The starting design is a 93-residue helical minibinder aimed at FBZ88_12322, a UPF0102 protein from Nitrospirillum.

Target: MTRSERLARKTQKGRSGERLGRWAEAWCRLALRLKGYRVLASRCRTPAGEIDIVAARGDLLVIVEVKARPTEDLGHLAASLAQWRRLERAAGLYVAARPRLARHAVRFDLMIVRPRRWPLHRPDAWRPS

Starting design: MSEEDAEIIKEFIEDNGEPVADQFYTIIKLPKEKQEEIMKKKGVSDEDFENIKKQFKKLKKLRKEGKKPSEEELEENAFAFMLVFMLYEALNE

Predicted complex (target, then binder):
């Protein structure tokens, strides 16, 4: 395999993974809306990182991490502590920029997307210490 | 799948079956070049596109036979509906 072919493979894999991630997030946004959540932002960039989905229902602000799984094995679904700490920092920056959210409770949810399956939604998947 | 999620999917399919089928028929009547454009825009493969056709045929058959879809069939139909929404959205971009 030539160097050019290796580079082409890497570029194609990166684009394919990005499209798959967008499908997973669209799936999750639909599921949330059907449950009565209002989606406030998607792929929201902050100085601390990107938040996959920000949603609200009443006085509850929900920070959602979306994970796509290529198989139906649900045994290894936890996000890492480092990922949750990053999301906590990002959520803090998101709220700090938006005074109307100052009184909202913040919940961190995990949503798991598997091929052709409805998203698995784990509310309150992580609580900051 | 939770019982709540299954009921939400059932209502979604029942409420949206005809409108989504109409959107899909609008898409397949487009020139092939336009179909390919929106598929590329949303990352929908030829295989995924053919699976949408299969899911609508399955749903039509189940309705003709008076059968209720299984939980797996509900998820497959909902996924097909989501893909149609994504493709139809691309027409407005």

The binder sits across a helical face of the target and a neighboring loop. Its first helix meets the target's L30, L34, K35 and loop residue W118. Its fourth helix covers the target's W23, A26 and W27 and reaches R116, R117 and W118, while residues in and between its second and third helices also touch W23. All structures and outcomes here are computed predictions, not measurements.

Q: With A78G, would you expect a stronger or weaker binder?

A: Much weaker, by prediction. The binder's A78, in the fourth helix, nestles against the target's W27 and W118, and with glycine the model cannot place the binder reliably. Losing the methyl group probably leaves a gap and loosens the helix.

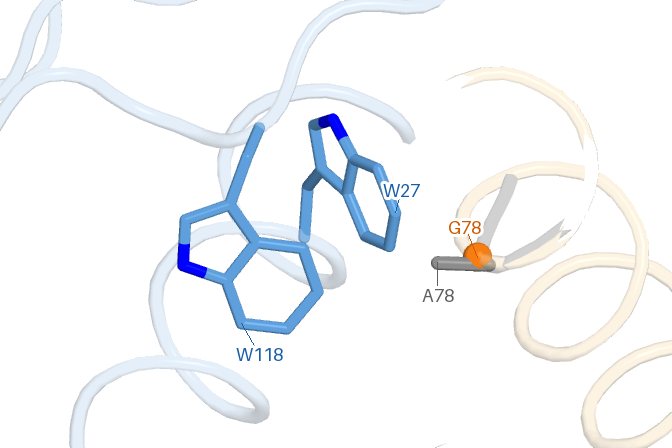
A78G near the target's W27 and W118, overlaid on the earlier pose, with the old side chain gray, the new residue orange and target residues blue. These views use one predicted model apiece and draw its polar contacts as dashes; a bond that most other predictions lack is treated as absent in the text.

Q: Does E75L strengthen the binder's predicted hold?

A: No, predicted binding gets weaker. The binder's E75, also in the fourth helix, lies against the target's R117 and W118, forming a salt bridge with the arginine and a hydrogen bond to the tryptophan's backbone. Leucine can make neither bond, and the pose becomes uncertain.

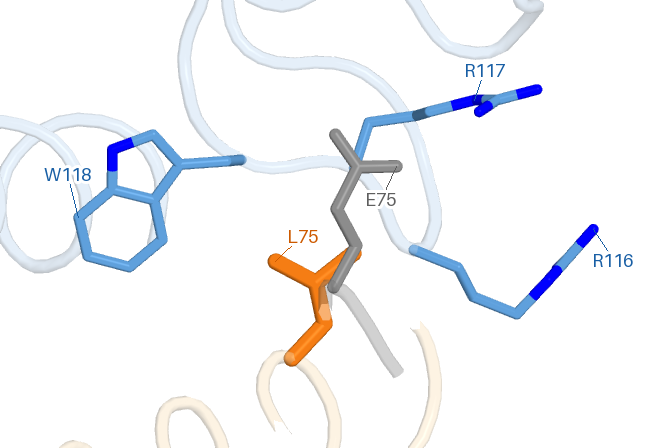
E75L with the target's R116, R117 and W118.

Q: Should D5L go into an affinity-maturation round?

A: No, it is predicted to undermine binding badly. The binder's D5, in the first helix, pairs with the target's K35 and touches W118. Leucine yields no dependable pose, suggesting that hydrophobic bulk cannot stand in for this short acidic side chain.

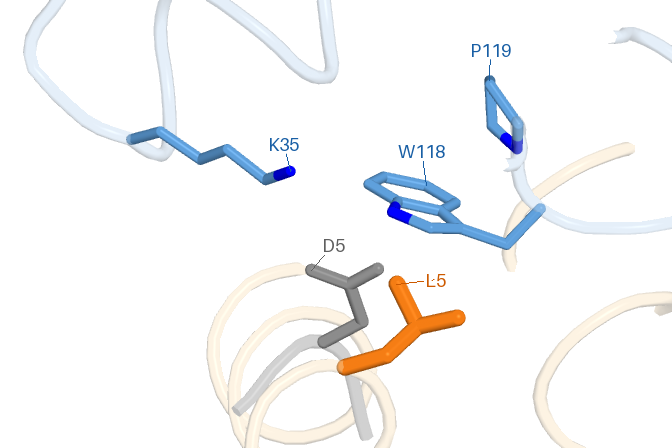
D5L overlaid on the earlier pose, beside the target's K35, W118 and P119.

Q: Would A78S make a stronger or weaker binder?

A: Weaker, in the model, though less drastically than glycine, and the binding mode is again in doubt. Serine keeps a side-chain carbon but brings a hydroxyl to the target's W27 and W118. This spot appears to prefer something small, nonpolar and helix-friendly.

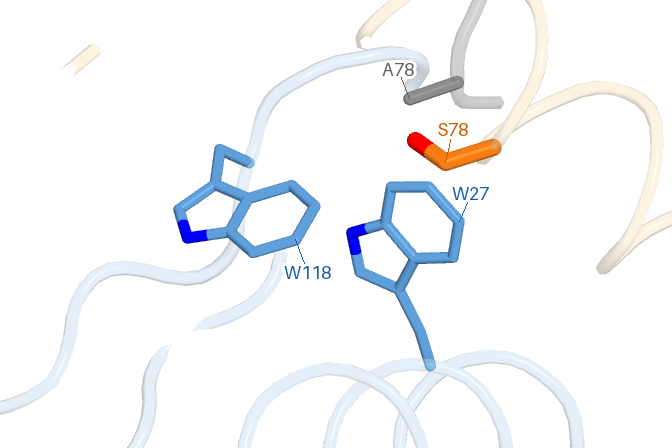
A78S beside the target's W27 and W118.

Q: Does I8R tighten the modelled grip?

A: Yes, predicted binding strengthens. In the binder's first helix, I8 touches the target's L34, whereas arginine lies along K35, and the salt bridge from the binder's D5 to K35 disappears. These contacts do not readily explain the gain, though a long chain with a polar tip may suit the edge of a hydrophobic patch. I8R is carried forward in the best design so far.

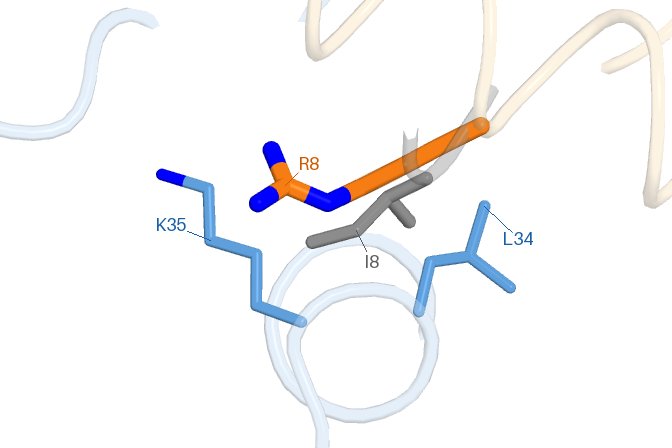
I8R with the target's L34 and K35.

Q: Is F79E worth taking into affinity maturation?

A: No, computed binding suffers heavily. The binder's F79, in the fourth helix, rests against the target's W23 and W27. Glutamate leaves the pose unresolved, probably because it removes aromatic contact and puts a charge where water is scarce.

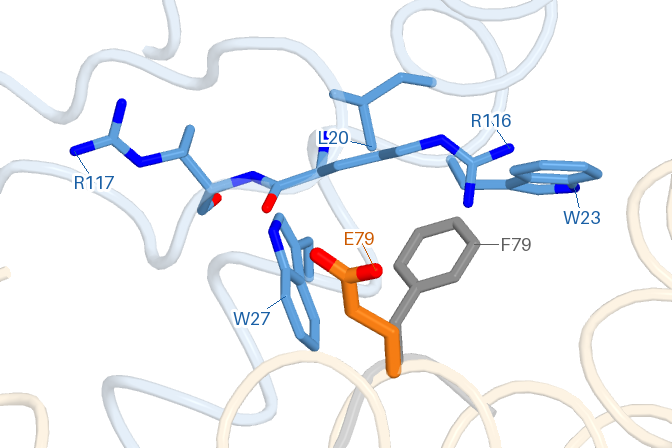
F79E overlaid on the earlier pose, among the target's L20, W23, W27, R116 and R117.

Q: If F12H were made, would you expect stronger or weaker binding?

A: Far weaker, the prediction says. From the first helix, the binder's F12 covers the target's L30 and L34. Histidine gives no trustworthy placement, and its smaller, more polar ring is likely a poor partner for leucines.

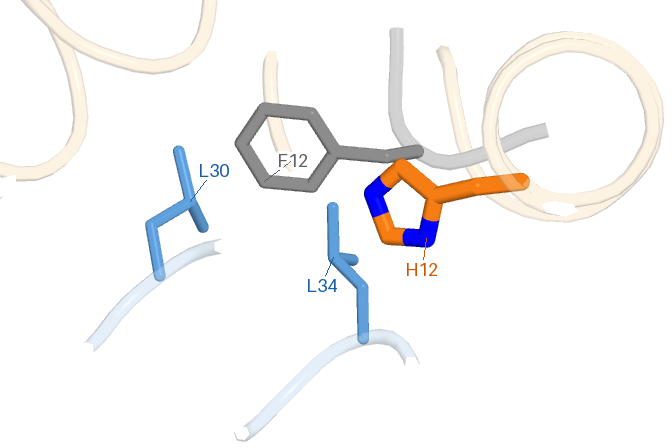
F12H next to the target's L30 and L34.

Q: Does D5S strengthen the predicted interaction?

A: No, predicted binding falls sharply. In the best design so far, the binder's D5 still touches the target's W118, while serine leaves the docking unsettled. The salt bridge to the target's K35 is already gone, so it cannot be the whole reason aspartate matters.

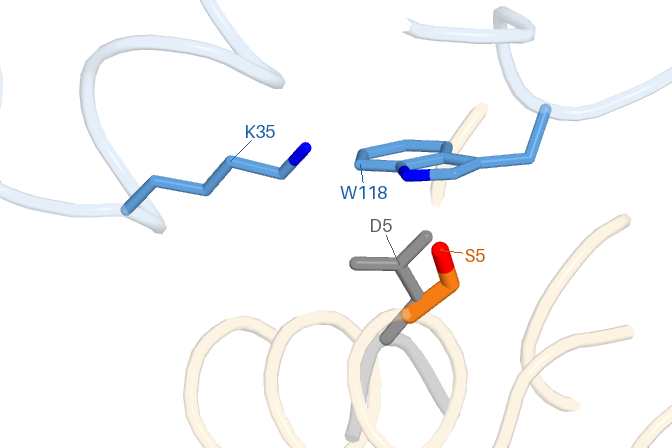
D5S overlaid on the earlier pose, near the target's K35 and W118.

Q: Should E75Y join the maturation round?

A: No, it is expected to do serious harm to binding. Tyrosine can form hydrogen bonds, but it is bulky and lacks the charge that pairs the binder's E75 with the target's R117. No reliable pose emerges.

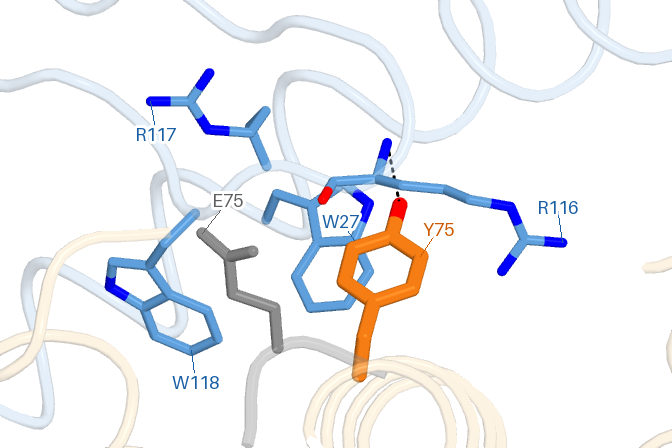
E75Y with the target's W27, R116, R117 and W118.

Q: Would you call the F12V design a stronger or weaker binder?

A: Much weaker, as modelled, with an uncertain pose. Valine is hydrophobic, but probably too short to cover the target's L30 and L34 as phenylalanine does. Together with histidine, it suggests that both size and nonpolar character count here.

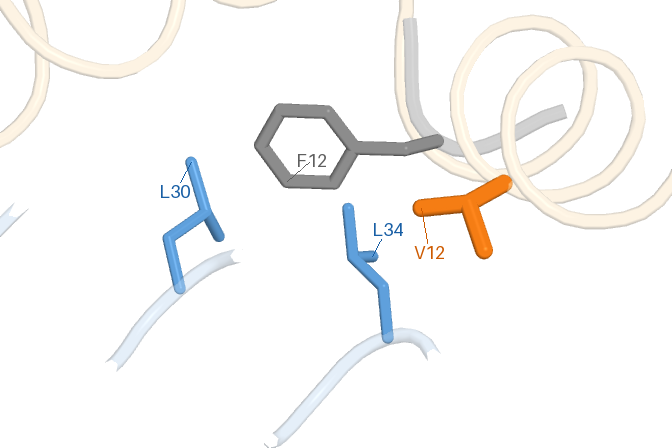
F12V facing the target's L30 and L34.

Q: Does E75K improve the binder's computed hold?

A: No, predicted binding is far weaker, and the model cannot settle on a placement. Lysine puts a positive charge where glutamate paired with the target's R117. Like leucine and tyrosine, it lacks the carboxylate that seems to secure this loop.

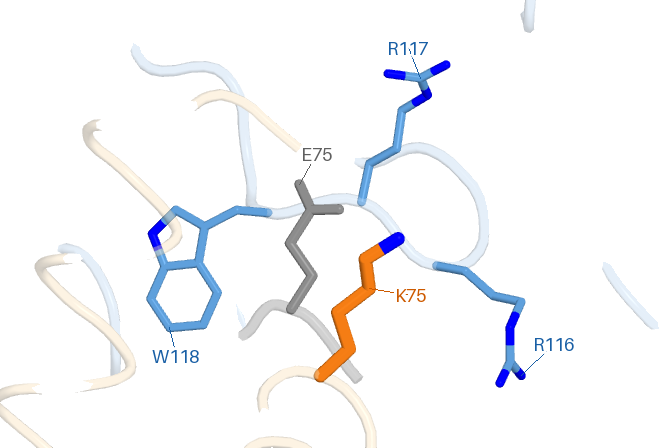
E75K beside the target's R116, R117 and W118.

Q: Does D5F belong in the maturation round?

A: No, it is predicted to weaken binding greatly. An aromatic ring could in principle stack with the target's W118, which the binder's D5 touches, but no convincing pose results. Leucine, serine and phenylalanine all lack aspartate's charge, a plausible common cause that the contacts do not establish.

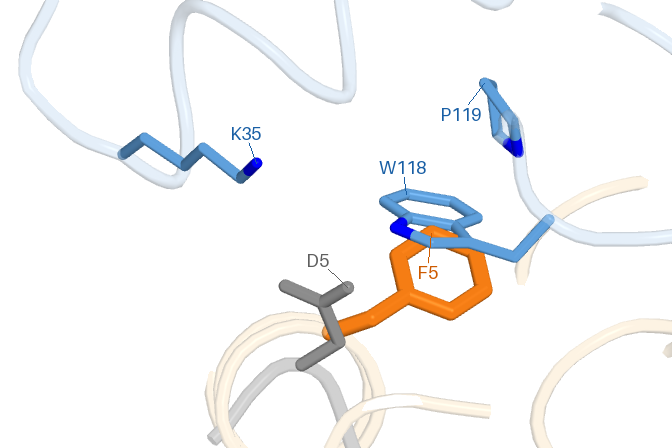
D5F overlaid on the earlier pose, with the target's K35, W118 and P119.

Q: With D48F, would you expect a stronger or weaker binder?

A: Stronger, by prediction. In the best design so far, D48 in the binder's third helix touches the target's W23 and forms a salt bridge with R19. Phenylalanine gives up that bridge, stays against W23 and reaches the target's P115. The binder's F79 also gains contact with P115, while its L83 loses touch with W23. Rings fit well against tryptophan and proline, which likely outweighs the losses. D48F is kept alongside I8R.

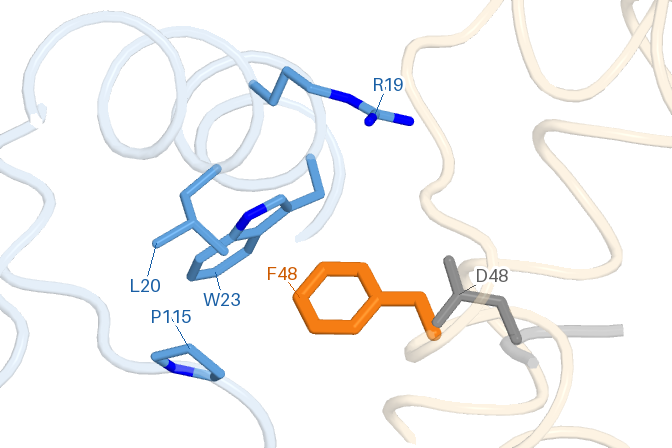
D48F among the target's R19, L20, W23 and P115.

Q: Does I9L strengthen the modelled binding?

A: Yes, the predicted hold improves. In the binder's first helix, both I9 and L9 lean on the target's W118, so the contacts alone do not explain it. Leucine may fit the ring better, and it generally favors helices more than isoleucine does. I9L joins I8R and D48F in the best design so far.

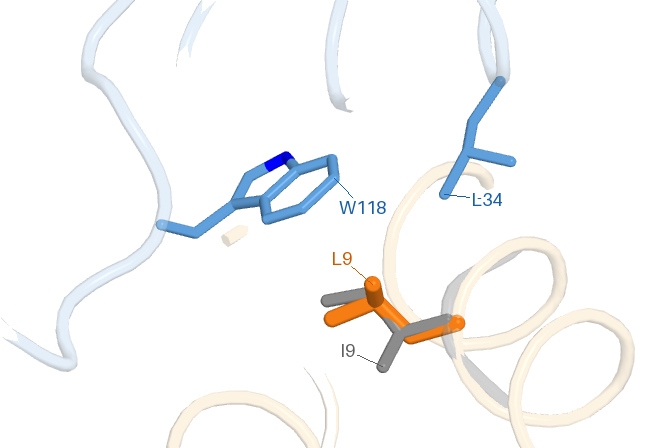
I9L with the target's L34 and W118.

Q: Should M82V go forward to affinity maturation?

A: No, it seems to undermine predicted binding. The binder's M82, in the fourth helix, touches the target's A26, W27 and L30, and so does valine. With the partners unchanged, one can only infer that the shorter, branched side chain fills the space less well or strains the helix.

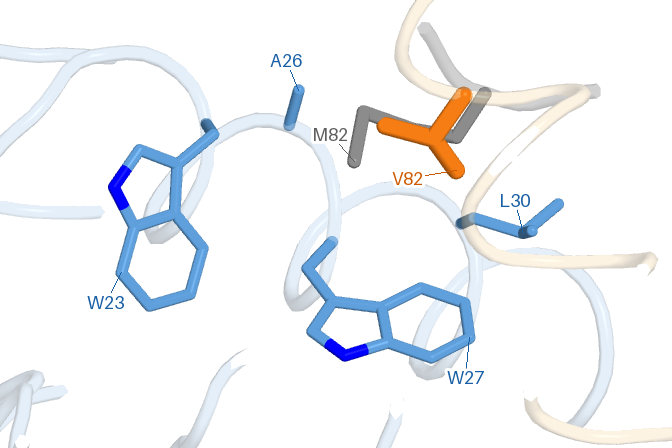
M82V near the target's W23, A26, W27 and L30.

Q: Would N77W give a stronger or weaker binder?

A: Neither, as computed binding is comparable to before. At position 77 in the binder's fourth helix, neither asparagine nor tryptophan makes lasting contact with the target. The neighboring E76 gains a salt bridge to the target's R116, without a clear benefit. The replacement is not kept.

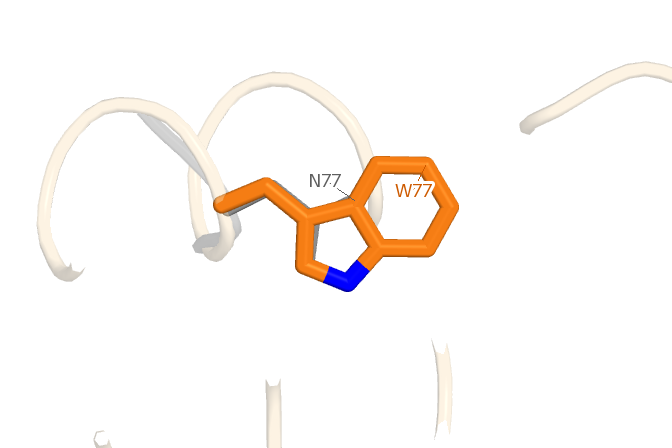
N77W, with no target residue close enough to draw.

Q: Does F85M strengthen the predicted hold on the target?

A: No, predicted binding stays roughly where it was. Neither phenylalanine nor methionine at this spot in the binder's fourth helix consistently engages the target, which probably explains the indifference. F85 stays.

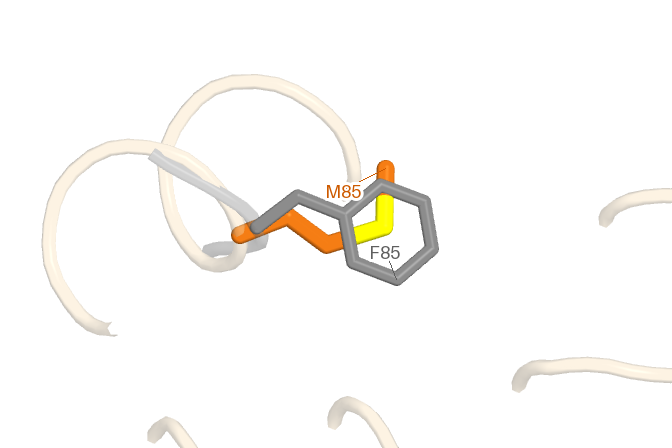
F85M, with no target residue within drawing range.

The best design overall is I8R/D48F/I9L, which has a confidently modelled interface and is predicted to bind far better than the start.

Final design: MSEEDAERLKEFIEDNGEPVADQFYTIIKLPKEKQEEIMKKKGVSDEFFENIKKQFKKLKKLRKEGKKPSEEELEENAFAFMLVFMLYEALNE

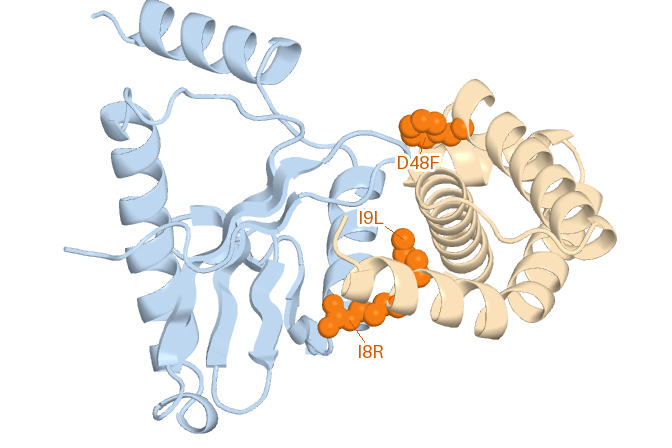
The final complex, with the target pale blue, the binder pale orange and the side chains that differ from the start as orange spheres.

For this target, the predictions favor a hydrophobic center shaped around its tryptophans. The binder's F48 and F79 meet the target's W23 and P115, and F79 also covers W27. A small alanine at binder position 78 and a long methionine at 82 fit against W27, while the untested M86 adds contact with the target's R22, W23 and A26. The target's L30 and L34 favor a large nonpolar ring at binder position 12, and its W118 prefers leucine to isoleucine at binder position 9.

Around that center, the predictions favor specific polar side chains. In the final model, the binder's D5 hydrogen-bonds to the target's W118, E75 to the backbone of W118, and R8 to the backbone of L34. They argue against giving up the acids at binder positions 5 and 75, shrinking 12 or 82, putting glycine or serine at 78, or placing an acid at 79. The replacements tried at 77 and 85, which make no lasting target contact, offer little predicted benefit.